# Building a binder around an exposed tryptophan

The target has a single tryptophan, and it sits on a helix where a binder can reach it. It is large, flat and mostly nonpolar, but glutamates lie along the same helix, so a side chain placed here may meet oil, charge or both. The target is an HU family DNA-binding protein from Pseudomonadaceae, and the binder is a 73-residue miniprotein that grips it with two helices and the loop between them.

Target sequence: MNRAELVERMSALTEQSKAATDLALWAFIESVQEIVADGDKVTLVGFGVFESRTQSARPARIGRNPQTGEDIEVPATPESVLPRFRPGRKFKDQVRAKHG

Starting binder sequence: GDDDDDSKAAKLKKMMAIGAAAYDILQRILEMIAEAGADEMDDKDRKDMEKSIKKISAHFKKKFKKKILKALQ

Predicted structure:
Amino acid sequence: MNRAELVERMSALTEQSKAATDLALWAFIESVQEIVADGDKVTLVGFGVFESRTQSARPARIGRNPQTGEDIEVPATPESVLPRFRPGRKFKDQVRAKHG
Amino acid sequence: GDDDDDSKAAKLKKMMAIGAAAYDILQRILEMIAEAGADEMDDKDRKDMEKSIKKISAHFKKKFKKKILKALQ
């Protein structure tokens, strides 16, 4: 199912136009992305939580160029922040019930 | 001219109608999600969800206002 198919399903479910439905979907996606990027979380109980997670920094180290045998500096990888979604209990239960 | 002004007014009215409908859809969806999760909510979850809904709603208004202002240029 792609975005256009999702909009069609939402439009039919809500009996609203595809144009308004697409804008609502876009606004939801943009909002979640920007809120999580700012370090906040989006909590939608029963559905799930959109949040950031911190990936640990890695220190600089000395590696070896396999072509030349020369030592090379492998730069530090800084601490990074990645988005994640944690499904809620009701969502997980709903999927489990369909699959037994 | 006058034809440009009428065309811009018609475009603005259509954009406002689409935006109002989209906001209503967004609010309805968020309310349905909240109702579906109501049995699972403790006080912290409810506060977190209310904060999230407020941020999503404010974000839509800010983005749509920018779209309207850009269309008036």

No binding was measured here: both the complexes and the verdicts on them were computed, so each outcome below is a prediction.

The tryptophan is Trp26. Around it, the target offers Leu23, Ala27 and Phe28 on its helices, then a strand surface of Val42, Thr43 and Leu44. Charged residues border the site: Glu30 and Glu34 on one side, Lys41, Arg89 and Lys90 on another. In the starting design, binder helix 2 covered Trp26 with Lys63 and Lys67, while helix 1 reached toward Thr14, Ala20 and Leu44. That design was the first lead, and each later one was built on the best so far.

## Helix 2 over Phe28, and the loop by Lys90

The thing to know about M16K, I56L, F64H and K66G, made together, is that they were predicted to weaken the interaction with the target. On helix 2, Ile56 had packed against the target's Phe28 and Ser31, and Leu56 kept both while adding Ile35 and Val42. Further along, Phe64 had rested on Leu23, which His64 only grazed. The binder's Phe60 also lost Leu23. Positions 16 and 66 had no steady contact before or after. The more polar histidine probably suits Leu23 less well, though the swaps were not tested apart. The lead stayed as it was.

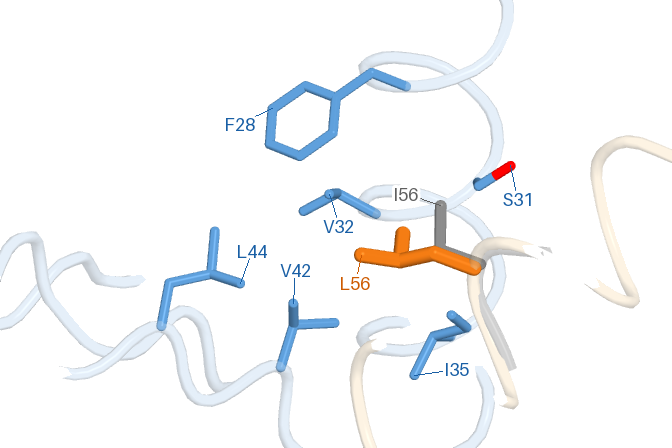
I56L on binder helix 2, with the old side chain in gray, the new one in orange and target residues including Phe28, Ile35 and Val42 in blue. Here and below, any dashes link polar atoms that lie close in one sampled model; some don't hold up in repeat predictions, and the text doesn't count them.

The E40Y variant probably binds about as strongly as the lead, by the same kind of prediction. Glu40 sits in the loop between the helices, where its side chain hydrogen-bonded to the backbone of the target's Lys90. Tyr40 gave that up and lay against Arg89 and Lys90 instead. One plausible reading is a fair trade, with the surface of an aromatic ring replacing a polar contact. With no gain to carry forward, Glu40 was kept.

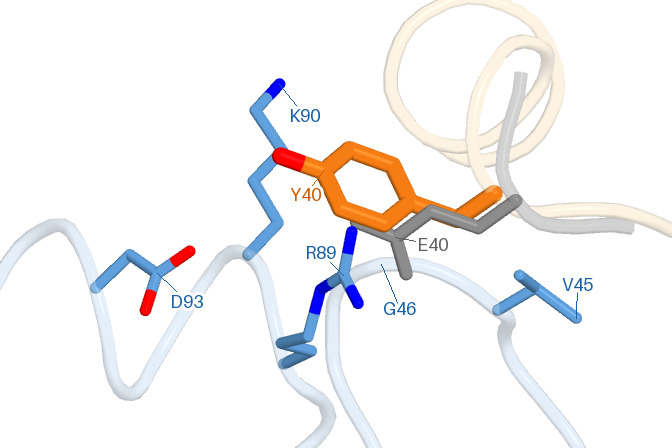
E40Y in the binder's loop, near the target's Arg89 and Lys90.

With I56L and K67L in place, binding to the target was predicted to be stronger than for the lead. Leu56 again reached Phe28, Ile35 and Val42, this time without Ser31. Near the end of helix 2, Lys67 had packed on Trp26, and Leu67 did the same with a side chain that carries no charge. Elsewhere, the binder's Met32 picked up Leu13 and Phe60 lost Leu23. Both new leucines set nonpolar surface against nonpolar neighbors, which may be why the pair helped, but their shares can't be separated. This design became the current lead, with Leu56 and Leu67 carried forward.

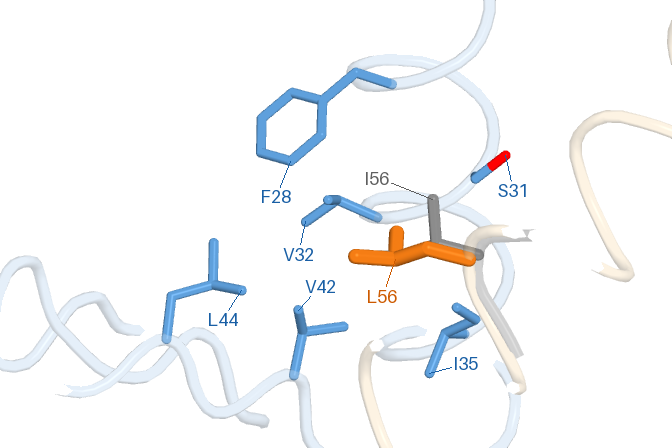
I56L on binder helix 2, beside the target's Phe28, Ile35 and Val42.

## Thr14, and the strand from Val42 to Val45

Judged against the current lead, the I29V variant's predicted hold on the target was neither firmer nor looser. Ile29 is on helix 1, where it packed against the target's Thr14. Valine is slightly smaller and only brushed that residue. The contact was probably a minor one, since trimming it cost nothing noticeable. Ile29 stayed.

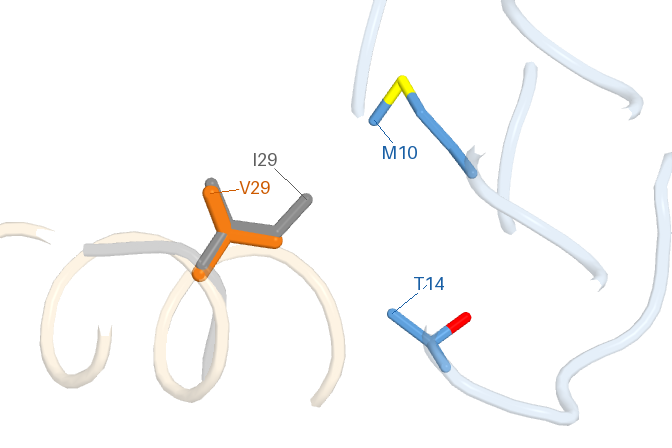
I29V on binder helix 1, near the target's Met10 and Thr14.

What was modeled next was M49V with L56W, and the pair appeared to impair binding to the target severely. In the lead, Met49 covered Leu44 and Val45 while Leu56 filled the space by Phe28, Ile35 and Val42. For the variant, the prediction settled on no trustworthy arrangement, so its new contacts can't be read. Tryptophan is much bulkier than leucine and may not fit among those residues, but the shorter Val49 could share the blame. Neither swap was kept.

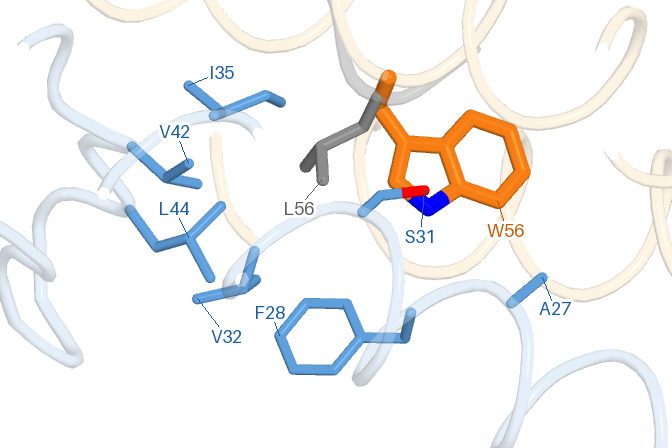
L56W on binder helix 2, near the target's Phe28, Ile35 and Val42.

The R28Y variant is thought to leave this binder just as able to bind the target. On helix 1, the side chain of Arg28 had hydrogen-bonded to the backbone of Thr14, and Tyr28 packed on the same residue instead. As at the loop's position 40, an aromatic side chain seems able to stand in for a polar contact at the rim of the site. The lead kept its arginine.

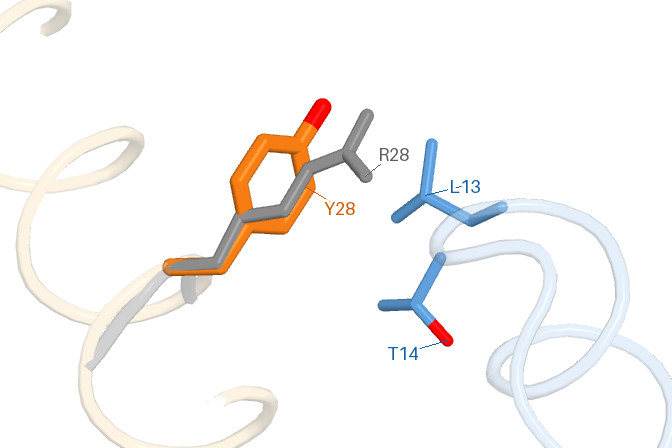
R28Y on binder helix 1, near the target's Leu13 and Thr14.

The thing to know about the combination A21E, D45S, S52D and F60M is that it was predicted to weaken the interaction with the target by a wide margin. Several contacts looked richer on paper. Ala21 had barely met Gln16 and Ala20, while Glu21 packed on both and hydrogen-bonded with Ser17. Asp52 kept Ser52's packing on Val42 and Thr43 and its hydrogen bond to Thr43's backbone, then added one to that threonine's side chain. Met60 held Ala27 as Phe60 had. Against this, Ser45 only grazed Val45, where Asp45 had packed, and the binder's Asp48 and Leu56 lost Thr43 and Val42 respectively. Those losses hardly seem enough to explain so large a drop. The lead was unchanged.

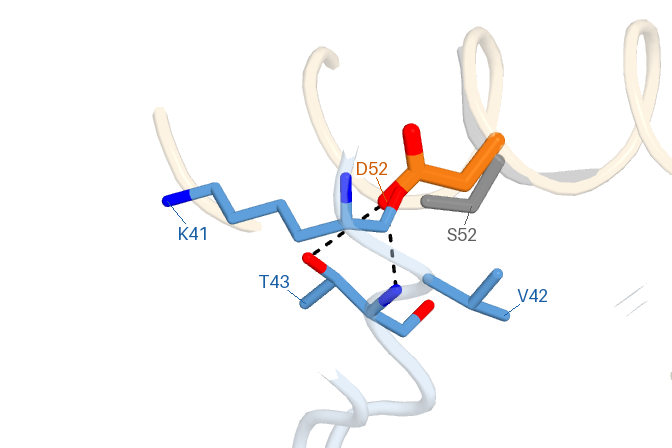
S52D on binder helix 2, near the target's Lys41, Val42 and Thr43.

## Trp26, its glutamates and the Leu44 strand

The K63L variant probably binds more strongly than the lead, according to the prediction. Lys63 had lain across Trp26 and Glu30 and formed salt bridges with Glu30 and Glu34. Leu63 gave up those charge pairs and packed on Trp26 and Ala27. Nearby, the binder's His59 gained a hydrogen bond to Ser31 but lost its packing on Ile35. This swap was made alone, so the improvement belongs to it. Apparently, nonpolar surface against the tryptophan and alanine was worth more here than pairing with the glutamates. Leu63 joined the lead.

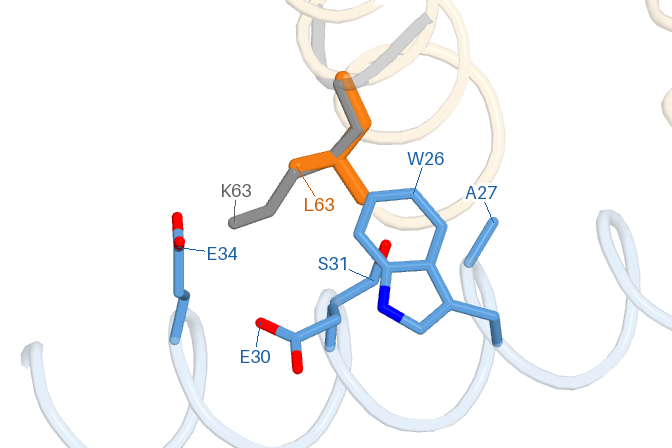
K63L on binder helix 2, facing the target's Trp26, Ala27, Glu30 and Glu34.

With A21K, I33L, M41V and K44R in place, binding to the target was predicted to be far weaker than for the current lead. Ile33, on helix 1, had packed on the strand residue Leu44, but Leu33 merely skimmed Val45. Val41 still covered Val45 from the loop, as Met41 had, and Lys21 touched Gln16 and Ala20 as faintly as alanine did. Lys44 had sat close to the target's Lys41, like charge near like, and Arg44 had no steady contact. The binder's Asp45 also came off Val45. Losing nonpolar packing on Leu44 may have hurt, but no swap was isolated. All of them were dropped.

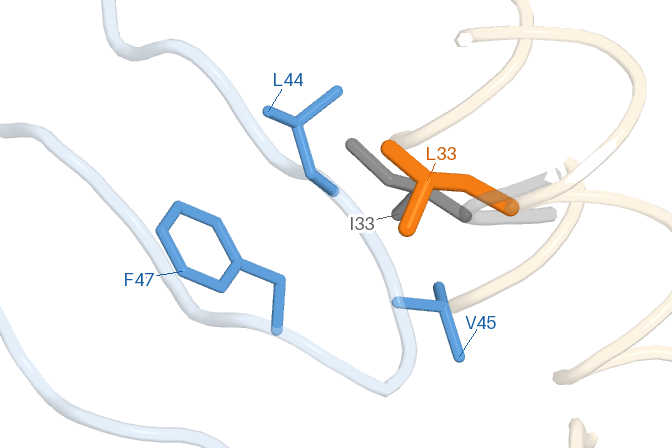
I33L on binder helix 1, near the target's Leu44, Val45 and Phe47.

Judged against the current lead, the variant with L30A and D48N had a much looser predicted hold on the target. Leu30 had only brushed Leu44 from helix 1, and Ala30 had no steady contact. On helix 2, Asp48 had formed a salt bridge with Lys41 while packing on Thr43. Asn48 kept the threonine but, having no charge, could not keep the salt bridge. That loss is a likely contributor, though Leu30 was trimmed at the same time. Asp48 and Leu30 both stayed.

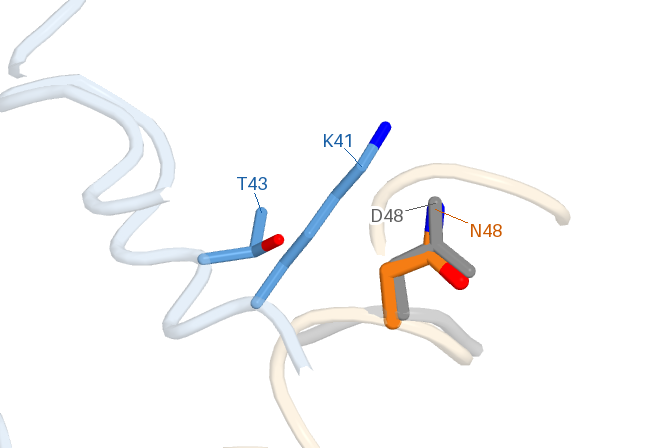
D48N on binder helix 2, near the target's Lys41 and Thr43.

## From Phe28 back to Glu34

What was modeled in this case was A21L with L56H, and the two appeared to impair binding to the target badly. Ala21 had lightly touched Gln16 and Ala20, and Leu56 had packed on Phe28, Ile35 and Val42. The variant gave no dependable arrangement, so nothing can be said about where the new side chains went. Histidine is more polar than leucine and probably a poorer match for those nonpolar neighbors, but the larger side chain at position 21 is also a suspect. The lead held.

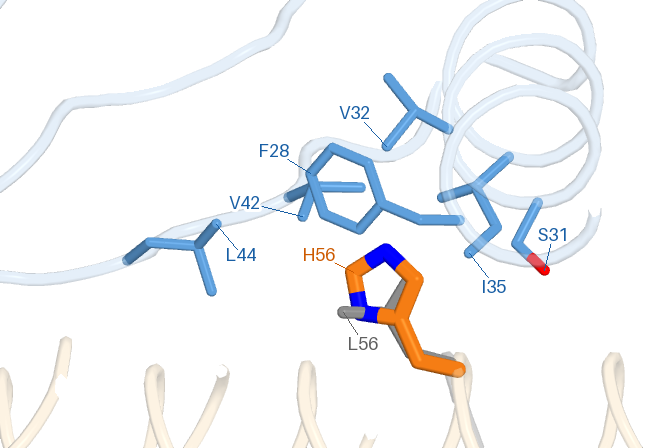
L56H on binder helix 2, near the target's Phe28, Ile35 and Val42.

The variant carrying L26V and L63F is thought to leave this binder less able to bind the target. Leu26 had packed on Phe28 from helix 1, while the smaller Val26 met Ala24 instead. Phe63 held Trp26 and Ala27 as Leu63 had and also reached Leu23 and Glu30. Around them, the binder's Phe60 gained Phe28 and Ser31, but Leu56 lost Phe28 and Leu67 lost Trp26. The bulkier ring may have disturbed its neighbors, though L26V could equally be responsible. Both leucines were retained.

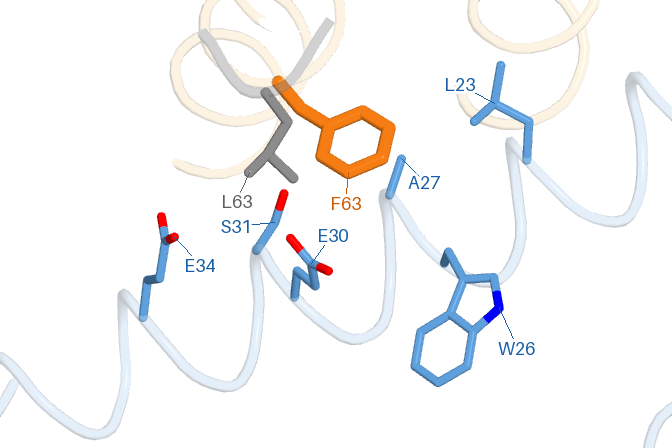
L63F on binder helix 2, near the target's Leu23, Trp26, Ala27 and Glu30.

The thing to know about D2P, I18D, D45F and H59M, introduced together, is that they were predicted to strengthen the interaction with the target. Position 2 made no steady contact either way. On helix 1, Ile18 had packed on Ala19 and Ala20, while Asp18 only skimmed that area. On helix 2, Phe45 packed on Val45 as Asp45 had, but with a nonpolar ring. His59 had hydrogen-bonded to and packed on Ser31 and Glu34, and Met59 kept just the packing. The ring beside Val45 is a reasonable source of the gain, but the set can't be untangled. All four swaps entered the lead.

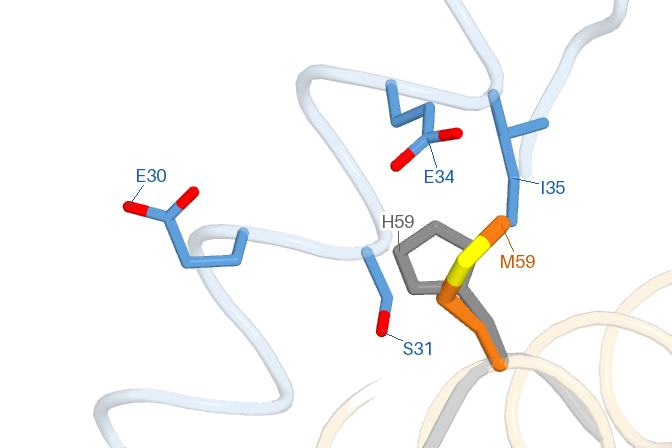
H59M on binder helix 2, near the target's Glu30, Ser31, Glu34 and Ile35.

## Helix 1 against Leu44 and Ala20

The variant combining I29L, I33L, M59R and F60E probably binds much less strongly than the lead, again by prediction. In the lead, Ile29 skimmed Met10 and Thr14, Ile33 packed on Leu44 and Gly46, Met59 lay on Ser31 and Glu34, and Phe60 covered Ala27. No reliable placement emerged for the new side chains. Putting a charged glutamate where Phe60 met Ala27 is one likely problem, but the blame can't be assigned. The lead was untouched.

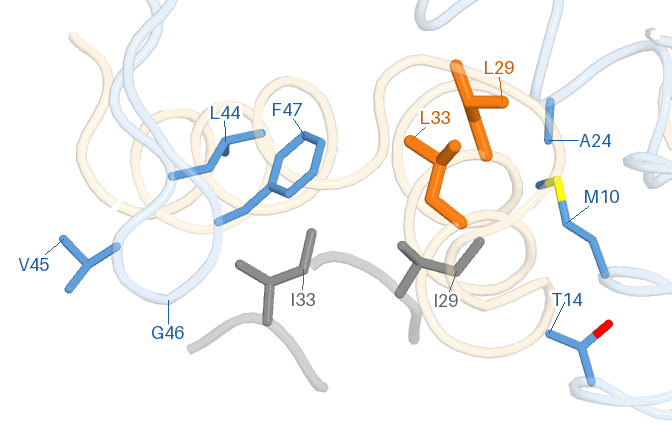
I29L and I33L on binder helix 1, laid onto the earlier design's pose near the target's Met10, Thr14, Leu44 and Gly46.

With I33F in place, binding to the target was predicted to be far weaker than for the current lead. Phe33 still packed on Leu44 but swapped Gly46 for Phe47. The backbone of the binder's Ala36 gained a hydrogen bond to Lys90, and Glu40 packed there too, while Ala22 lost Ala20. As the only change, the swap accounts for the drop. Phenylalanine is larger than isoleucine and may have pushed helix 1 from its best fit. Ile33 remained.

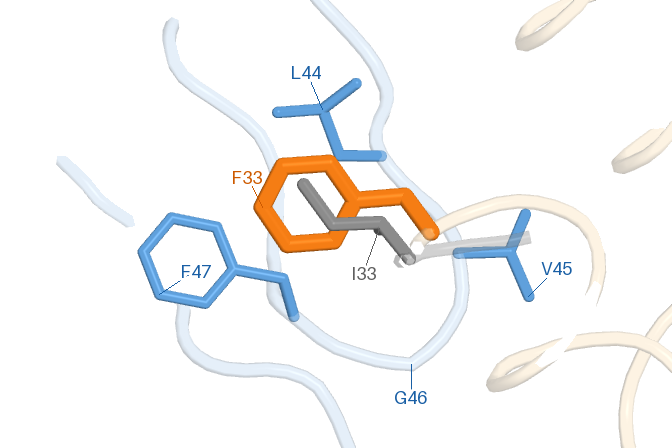
I33F on binder helix 1, near the target's Leu44, Gly46 and Phe47.

Judged against the current lead, the variant with A22V, R28W, A34V and F45L had a far looser predicted hold on the target. Val22 kept alanine's contacts with Ala20, Leu23 and Ala24. Trp28 lost Arg28's hydrogen bond to Thr14's backbone but packed on Leu13 and Thr14. Val34 lost a faint touch on Val45, and Leu45 only grazed that residue where Phe45 had packed. The binder's Leu56 also came away from Phe28. Weaker nonpolar cover on Val45 and Phe28 may have contributed, but the swaps came as a group. None was adopted.

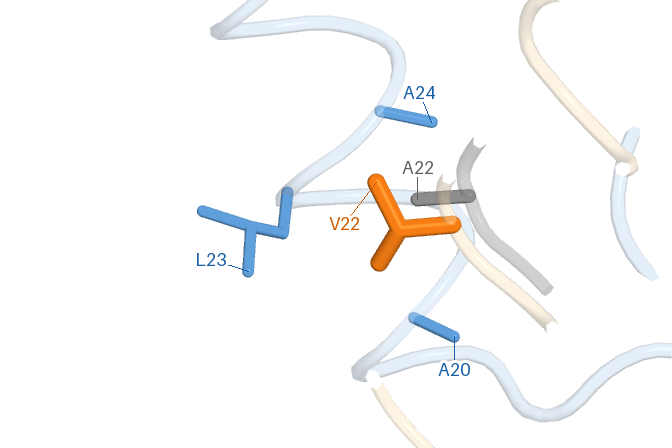
A22V on binder helix 1, near the target's Ala20, Leu23 and Ala24.

The best design overall was therefore the one that brought in D2P, I18D, D45F and H59M on top of I56L, K67L and K63L. It is predicted to bind far better than the starting design, with a confidently modeled interface.

Final binder sequence: GPDDDDSKAAKLKKMMADGAAAYDILQRILEMIAEAGADEMDDKFRKDMEKSIKKLSAMFKKLFKKLILKALQ

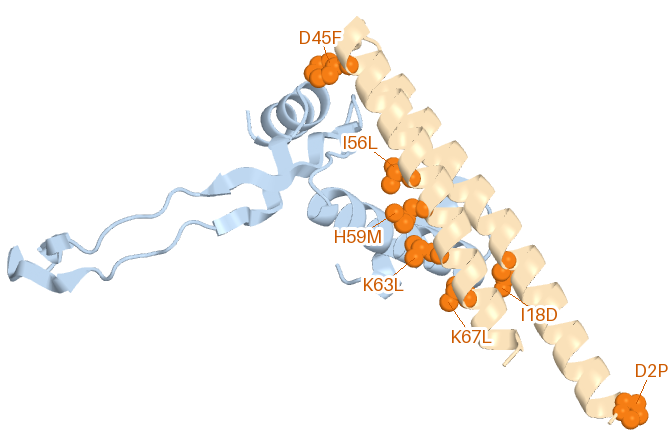
The whole final complex, with the target in pale blue, the binder in pale orange and the side chains that differ from the start as orange spheres.

## What this target wants from a binder

The predictions favor a nonpolar face on helix 2. The clearest lesson is at position 63, where leucine against Trp26 and Ala27 beat lysine in a test of that swap alone. Phenylalanine there fared worse, but alongside L26V. Leucines at 56 and 67 arrived in a favorable pair, covering Phe28, Ile35, Val42 and Trp26. Tryptophan and histidine at 56 both appeared in failed combinations, so bulk or polarity there looks risky rather than proven harmful.

On helix 1, position 33 favors isoleucine against Leu44. Phenylalanine was much worse by itself, and leucine appeared only in combinations that did badly. Small alanine at 21 looks prudent, since every larger replacement came in a losing group.

Near Val45, phenylalanine at 45 is favored over the serine and leucine tried, though always with other changes. Asp48 is worth keeping for its salt bridge with Lys41, and Ser52 for its hydrogen bond to Thr43's backbone, with the same caution. The rim is more forgiving: E40Y, R28Y and I29V each made little predicted difference alone. So the first call on design effort should be the nonpolar center, with charge saved for places where a partner such as Lys41 is within reach, and added contacts should not be mistaken for added affinity.